Substitutions in a minibinder against a ferric uptake regulation protein

The target was the ferric uptake regulation protein from Burkholderiaceae, with this sequence: MKAIYSELKRAQMRPTAARVAVLKLFHDEPAAHYTVDQVFQALSGEMNYSLSSIYRALANLQEASLIVGSSVGSAKLVYELNRGEQHIHLVCTRCETIRDLHDPEFERQQARLAAAHDFHYQAYRHVLFGVCADCEPAPNAALH

The starting binder was an 83-residue miniprotein: MPERFSEDELEFMKAIVESARDNGADEETVRRLERAIPENGGEKLRAVREEVERSDMPPEAKRELRLDLEYIEREERRRAAAQ

Backbone model:
């Protein structure tokens, strides 16, 4: 809890029950991706938060860059802890699972492209949509 | 019995007062909330709860502050149990 309060203070945010609870949820599972509904469900066992309180807390934390929101399909947003590292999101279009892929070569490639166009590279956001092995095994794997 | 709020919990309590001001509590209500904030222990939050309920704040603001007060009481209990 002291780390949560210190993080909010460094972001110049007053603590509220919803802000602290949401930020703690992401710190407890640093690699997790949650929709608003999943955050609401995860916190409903502790206190009677309203959905509107959860929406506002997510928006506040995202504006302060403590969490990051990503679109993973039409009208669907997921949130994750901002750990300061870059990664690619692999989204299965059938089961909607989200996997992180860390590829330093891809990041170097993005930095090179930015430099070639007189941009100072800062970050990328990248989502790959496909079908995971659980939903559709790779073609011809059993034959080769 | 650990009845004291930590420094972070006291800062959270001060944030409750600022939230009340932001939600339309007048300065007399703010002063009453400040006087009701306990230096020790979660049982003393009853006075803060009573001042929130007496205030002219909108019902939604009172609901949010009730959640804030419940949250800080739960955290004080967790910290005390971990000792």
């Amino acid at each position: 809890m002291k780390a949560i309060y210190s993080e909010l203070k460094r972001a110049q945010m007053r603590p509220t029950a919803a802000r602290v609870a949401v930020l703690k949820l992401f710190h407890d599972e640093p690699a997790a991706h949650y929709t608003v509904d999943q955050v609401f469900q995860a916190l409903s066992g502790e206190m009677n938060y309203s959905l509107s309180s959860i929406y506002r807390a997510l928006a506040n934390l995202q504006e302060a860059s403590l969490i990051v929101g990503s679109s993973v399909g039409s009208a669907k947003l997921v949130y994750e802890l901002n750990r300061g590292e870059q990664h690619i999101h692999l989204v299965c279009t059938r089961c909607e699972t989200i996997r992180d892929l860390h590829d330093p070569e891809f990041e170097r490639q993005q930095a090179r492209l930015a430099a070639a166009h007189d941009f100072h590279y800062q970050a990328y956001r990248h989502v790959l949509f496909g079908v995971c092995a659980d939903c559709e095994p790779a073609p011809n794997a059993a034959l080769h | 019995m650990p009845e004291r709020f930590s420094e972070d919990e006291l800062e959270f309590m001060k944030a409750i007062v600022e939230s009340a001001r932001d939600n339309g509590a007048d300065e007399e209500t703010v002063r009453r909330l400040e006087r009701a904030i306990p230096e020790n222990g979660g049982e003393k939050l009853r006075a803060v709860r009573e001042e929130v309920e007496r205030s002219d704040m909108p019902p939604e603001a009172k609901r949010e502050l009730r959640l804030d007060l419940e949250y800080i009481e739960r955290e004080e209990r967790r910290r005390a149990a971990a000792q």

All structures and outcomes described here were computed, and none was tested at the bench.

The site combined helical residues of the target, including Y5, K9, A17, V20, E46, S53 and R56, with two loop segments, R14 to T16 and M47 to Y49. The starting binder met it with two helices. On helix 1, binder F12 lay against target Y5, P15 and T16, while binder E11 and D22 formed salt bridges with target K9 and R14. On helix 4, binder L67, E70, Y71 and R74 gathered around target M47, and binder E64 and R78 paired with target R56 and E46.

Each mutant was made from the best design so far, called the reference, and compared with it. A substitution was carried forward only if it improved on the reference, which at the outset was the starting binder.

E75W was predicted to be deleterious. Binder E75, on helix 4, had rested against M1 at the target's N-terminus. Tryptophan might seem a natural partner for methionine, but the mutant could not be placed on the target with confidence, so its contacts are unknown. The bulky ring or the loss of negative charge may have been responsible.

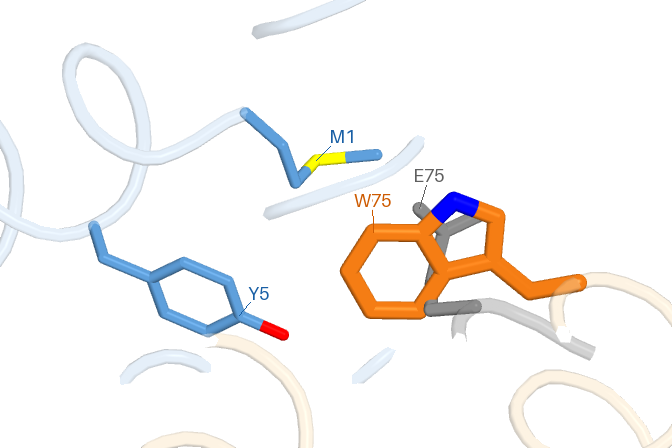
E75W beside target M1 and Y5, with the old side chain in gray, the new one in orange and target residues in blue. Throughout, dashed lines are the polar contacts of just the one model drawn; the text counts only contacts that most of the models share.

With E9R, predicted binding was weaker. Binder E9, on helix 1, had no lasting contact with the target, and the arginine mutant yielded no reliable binding mode. Direct contacts therefore offer no explanation. One possibility is that a positive charge was unwelcome on a helix that approached target K9 and R14.

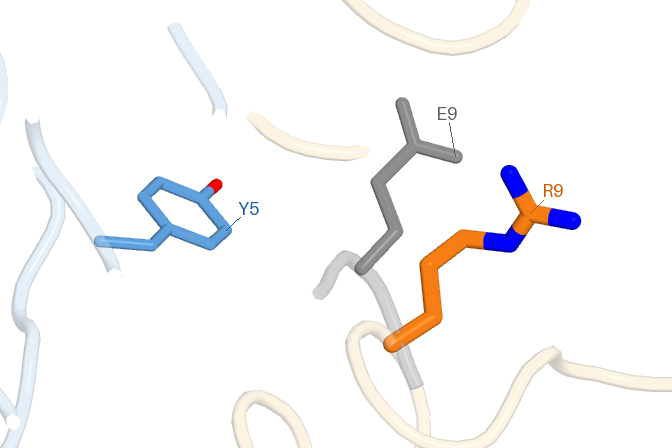
E9R shown with target Y5.

F12I was predicted to be neutral, and the reference kept its phenylalanine. In place of the ring that touched target Y5, P15 and T16, the smaller, branched isoleucine touched only Y5 and P15. Binder Y71 also lost its contact with target V20. These losses carried no clear cost, which suggests that an aromatic ring was not essential here.

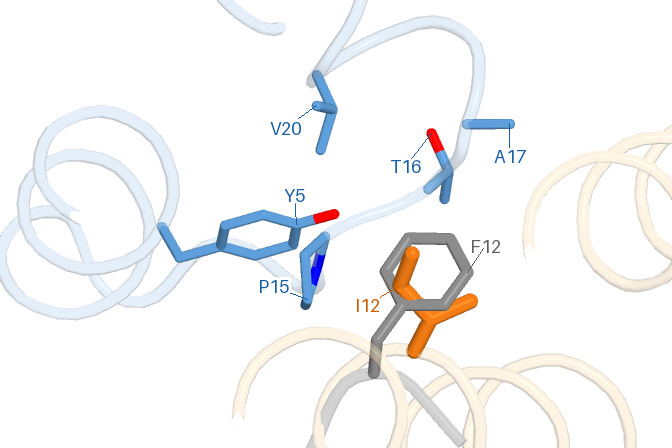
F12I among target Y5, P15, T16, A17 and V20.

The calculation disfavored E18K. Binder E18, on helix 1, had lain against target R14, and with lysine there the placement of the binder became uncertain. Although the glutamate had made no salt bridge, it had kept a negative charge near the arginine. Reversing that charge plausibly introduced repulsion.

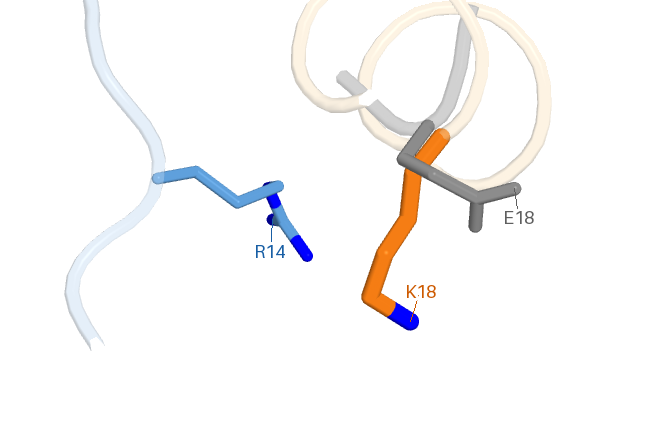
E18K near target R14, with the mutant superimposed on the pose of the earlier design.

D8W weakened the modelled interaction. Binder D8, early in helix 1, had sat against target Y5. Tryptophan can in principle stack with tyrosine, but no trustworthy complex emerged for this mutant. A large nonpolar ring may have been a poor replacement for a short, charged side chain at this spot.

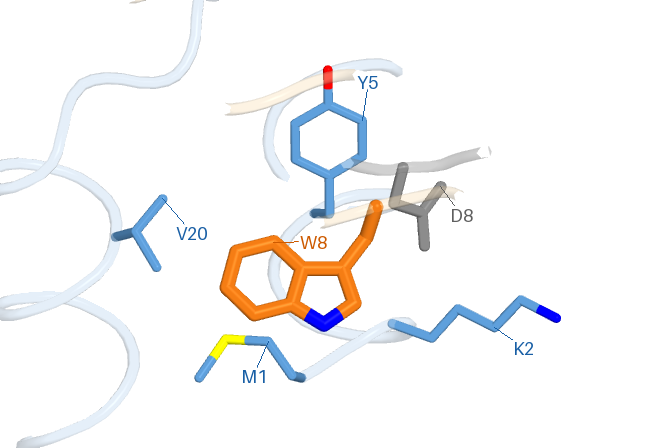
D8W with target M1, K2, Y5 and V20.

E70Y was predicted to be harmful. Binder E70, on helix 4, had touched target M47, and the tyrosine mutant had no well-defined position on the target. Aromatic rings often pair well with methionine, but binder L67, Y71 and R74 already surrounded this one. There may have been little room for another large group, though that remains a guess without a dependable structure.

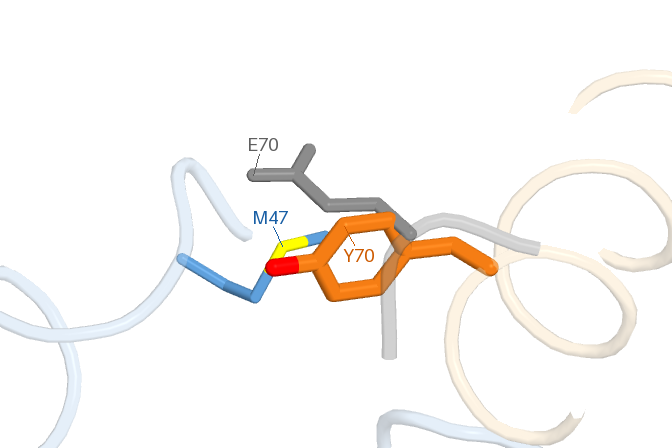
E70Y next to target M47.

F12M made predicted binding much stronger, and this mutant became the reference. The methionine kept the phenylalanine's contacts with target Y5, P15 and T16 and extended to A17 and V20. Methionine is hydrophobic, unbranched and flexible, so it can follow an irregular surface. It probably reached a part of this largely nonpolar patch that neither the rigid phenylalanine nor the shorter isoleucine could fill.

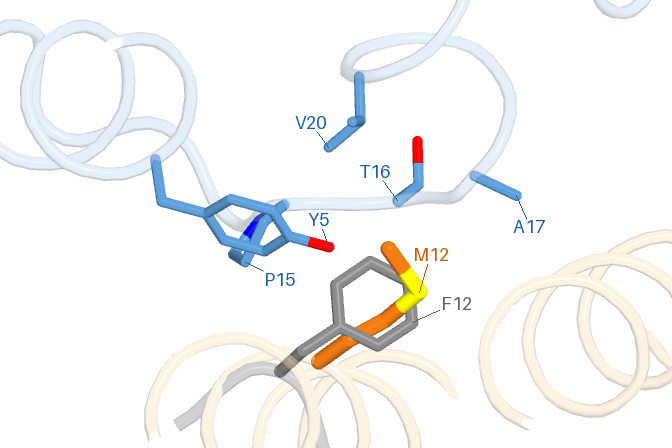
F12M among target Y5, P15, T16, A17 and V20.

E43F was favored by the calculation and was carried forward alongside F12M. Position 43 lay in a binder loop, where neither glutamate nor phenylalanine made a persistent contact with the target. The contacts do not account for the gain, which may have come indirectly through the binder's own conformation.

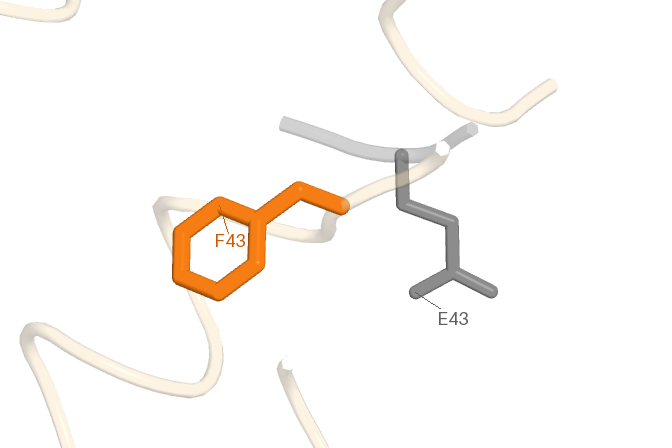
E43F, with the old binder superimposed on the new pose and no target residue close enough to be drawn.

M13A was predicted to be beneficial, so the reference now carried F12M/M13A/E43F. Neither methionine nor alanine at binder position 13 engaged the target consistently. Alanine favors helices and takes up little space, so it might have helped helix 1 settle with the adjacent M12 in place, but no contact at position 13 demonstrated this.

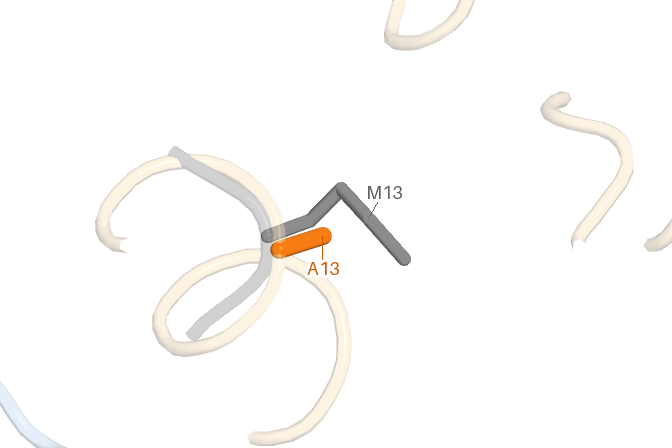
M13A, with no target residue near enough to appear.

M12F made the modelled interaction much weaker, and methionine was retained. This substitution restored the original phenylalanine in a binder that now had A13 and F43. The ring touched target Y5, P15, T16 and A17 but missed V20, which methionine had reached. Reverting a substitution tests whether it still matters after other changes, and here it did. The result supported the idea that a flexible chain extending to V20 suited this patch best.

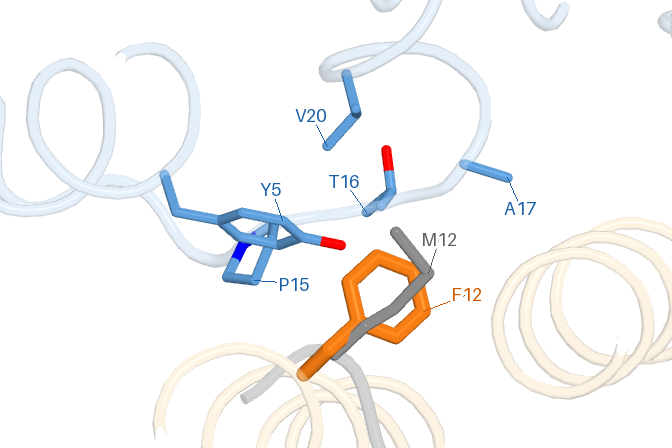
M12F among target Y5, P15, T16, A17 and V20.

P59E left predicted binding about the same and was not kept. Binder position 59, on helix 4, had no regular partner on the target as either proline or glutamate. The added negative charge thus found no steady pairing, and removing the proline brought no evident advantage.

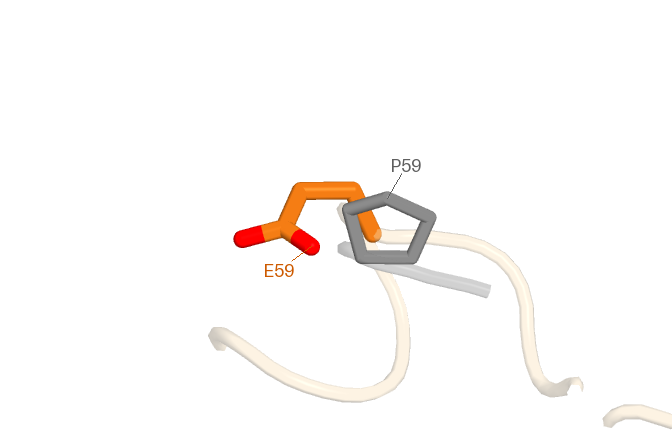
P59E, with no target residue close enough to be shown.

E9D was predicted to be harmless but offered no clear gain, so binder E9 stayed. Like glutamate, aspartate made no sustained contact with the target. Elsewhere, a hydrogen bond involving backbone appeared between binder E18 and target R14, without shifting the outcome. That aspartate was tolerated where arginine was not suggests that charge mattered more than exact length at this position.

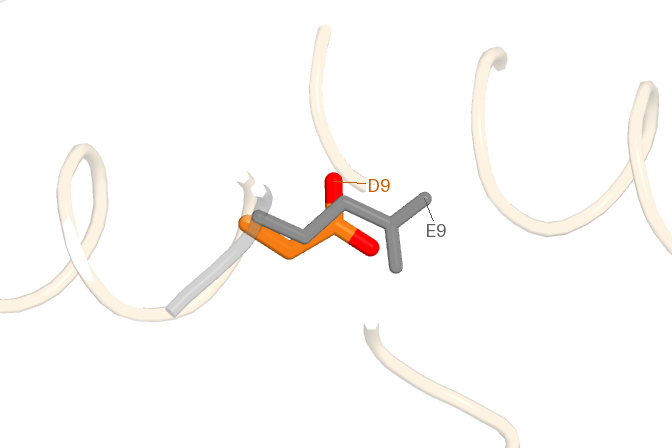
E9D, with no target residue within drawing range.

L69I was neutral in the calculation and was set aside. Although binder position 69 lay between the contacting residues D68 and E70 on helix 4, neither leucine nor isoleucine there held a contact with the target. Neighbors in a helix point in different directions, and this exchange of similar hydrophobic side chains apparently left the binding face undisturbed.

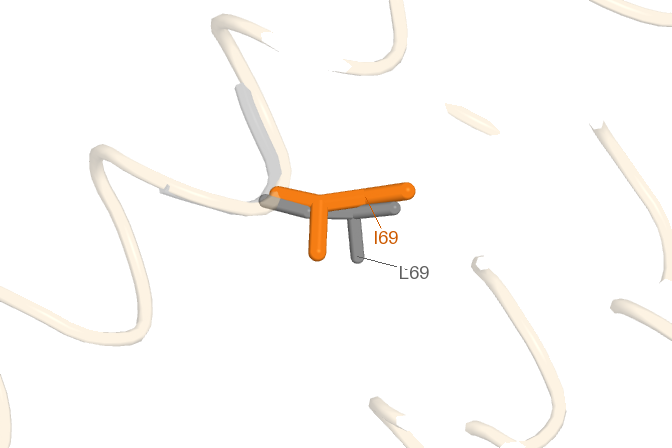
L69I, with no target residue near enough to be drawn.

For D8V, predicted binding was much weaker. Where binder D8 had touched only target Y5, valine touched M1 and K2 as well. At the same time, however, binder M12 lost its contacts with target Y5, T16 and A17. The new contacts at the edge seem to have come at the expense of the methionine's fit. Together with D8W, this suggested that position 8 was better left as a small acidic residue than made hydrophobic, and that a substitution has to be judged across the whole interface.

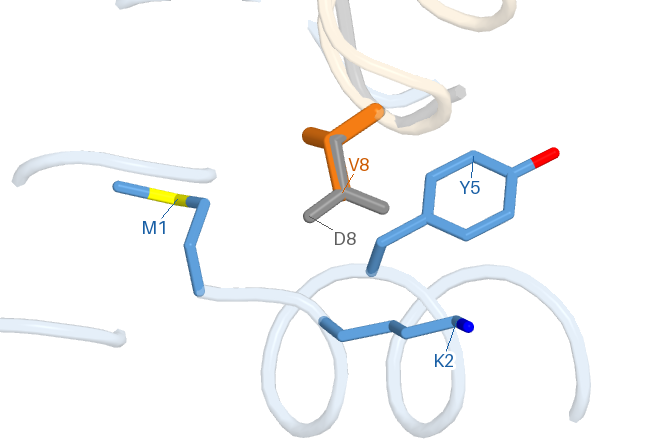
D8V beside target M1, K2 and Y5.

L67R was disfavored by the calculation. Binder L67, on helix 4, had nestled against target M47 and Y49. Arginine kept both contacts and added a hydrogen bond to the backbone of target N48, but binder E64 lost its hydrogen bond to target S53. One polar interaction was thus traded for another, while a charged group was placed beside a hydrophobic surface that leucine probably suited better.

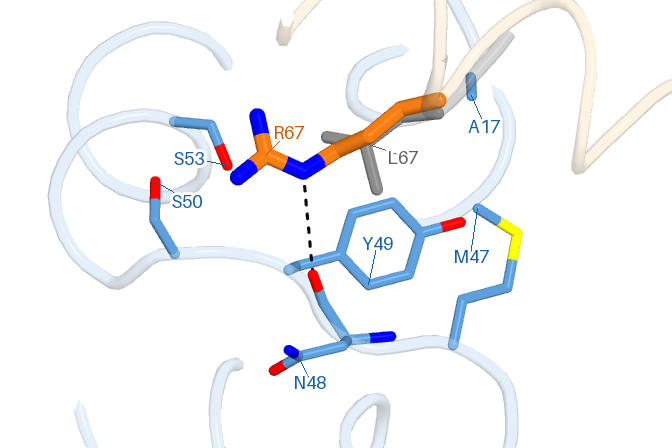
L67R with target A17, M47, N48, Y49, S50 and S53.

M57I made no appreciable difference to the modelled interaction and was not adopted. Position 57 lay in a binder loop, and neither side chain stayed in contact with the target. The exchange preserved hydrophobic character away from the interface, which fits the lack of effect.

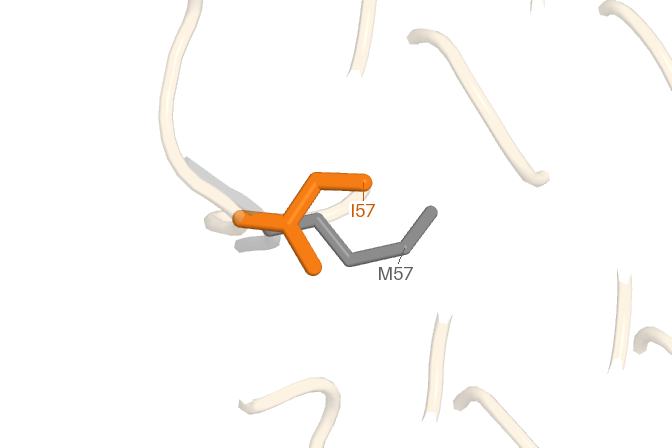
M57I, with no target residue close enough to appear.

The best design overall was F12M/M13A/E43F, with a confidently modelled interface and much stronger predicted binding than the starting binder. Its sequence was: MPERFSEDELEMAKAIVESARDNGADEETVRRLERAIPENGGFKLRAVREEVERSDMPPEAKRELRLDLEYIEREERRRAAAQ

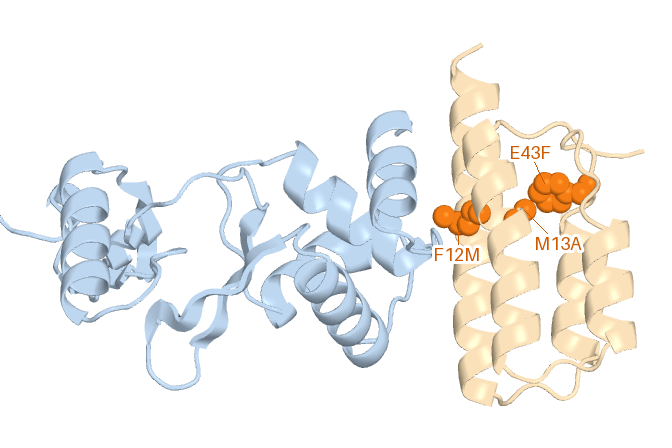
The whole final complex, with the target in pale blue, the binder in pale orange and the side chains that differ from the start as orange spheres.

Taken together, the predictions favored a binder with hydrophobic side chains on two target patches and polar partners around them. The clearest preference was for methionine at binder position 12, spanning target Y5, P15, T16, A17 and V20. Phenylalanine and isoleucine appeared to fit less well. On the other patch, leucine at binder position 67 covered target M47 and Y49 and was favored over arginine, while binder Y71 linked target M47 to A17 and V20. Away from the interface, binder A13 and F43 were also favored, for reasons the contacts did not reveal.

In the final model, binder D22 formed a salt bridge and S19 a hydrogen bond with target R14. Binder E60 and E64 paired with target R56, and E64 also bonded to S53. Binder D68 bonded to the backbone of target A17, while binder R74 and R78 engaged the backbone and the charge of target E46, respectively. These residues were not varied, so their roles rest on the modelled structure alone.

The predictions favored keeping the acidic residues at binder positions 8, 9, 18, 70 and 75. They argued against positive charge at 9, 18 or 67, against the large aromatic residues tried at 8, 70 and 75, and against any new contact at the rim that loosens the hold of M12 on the target.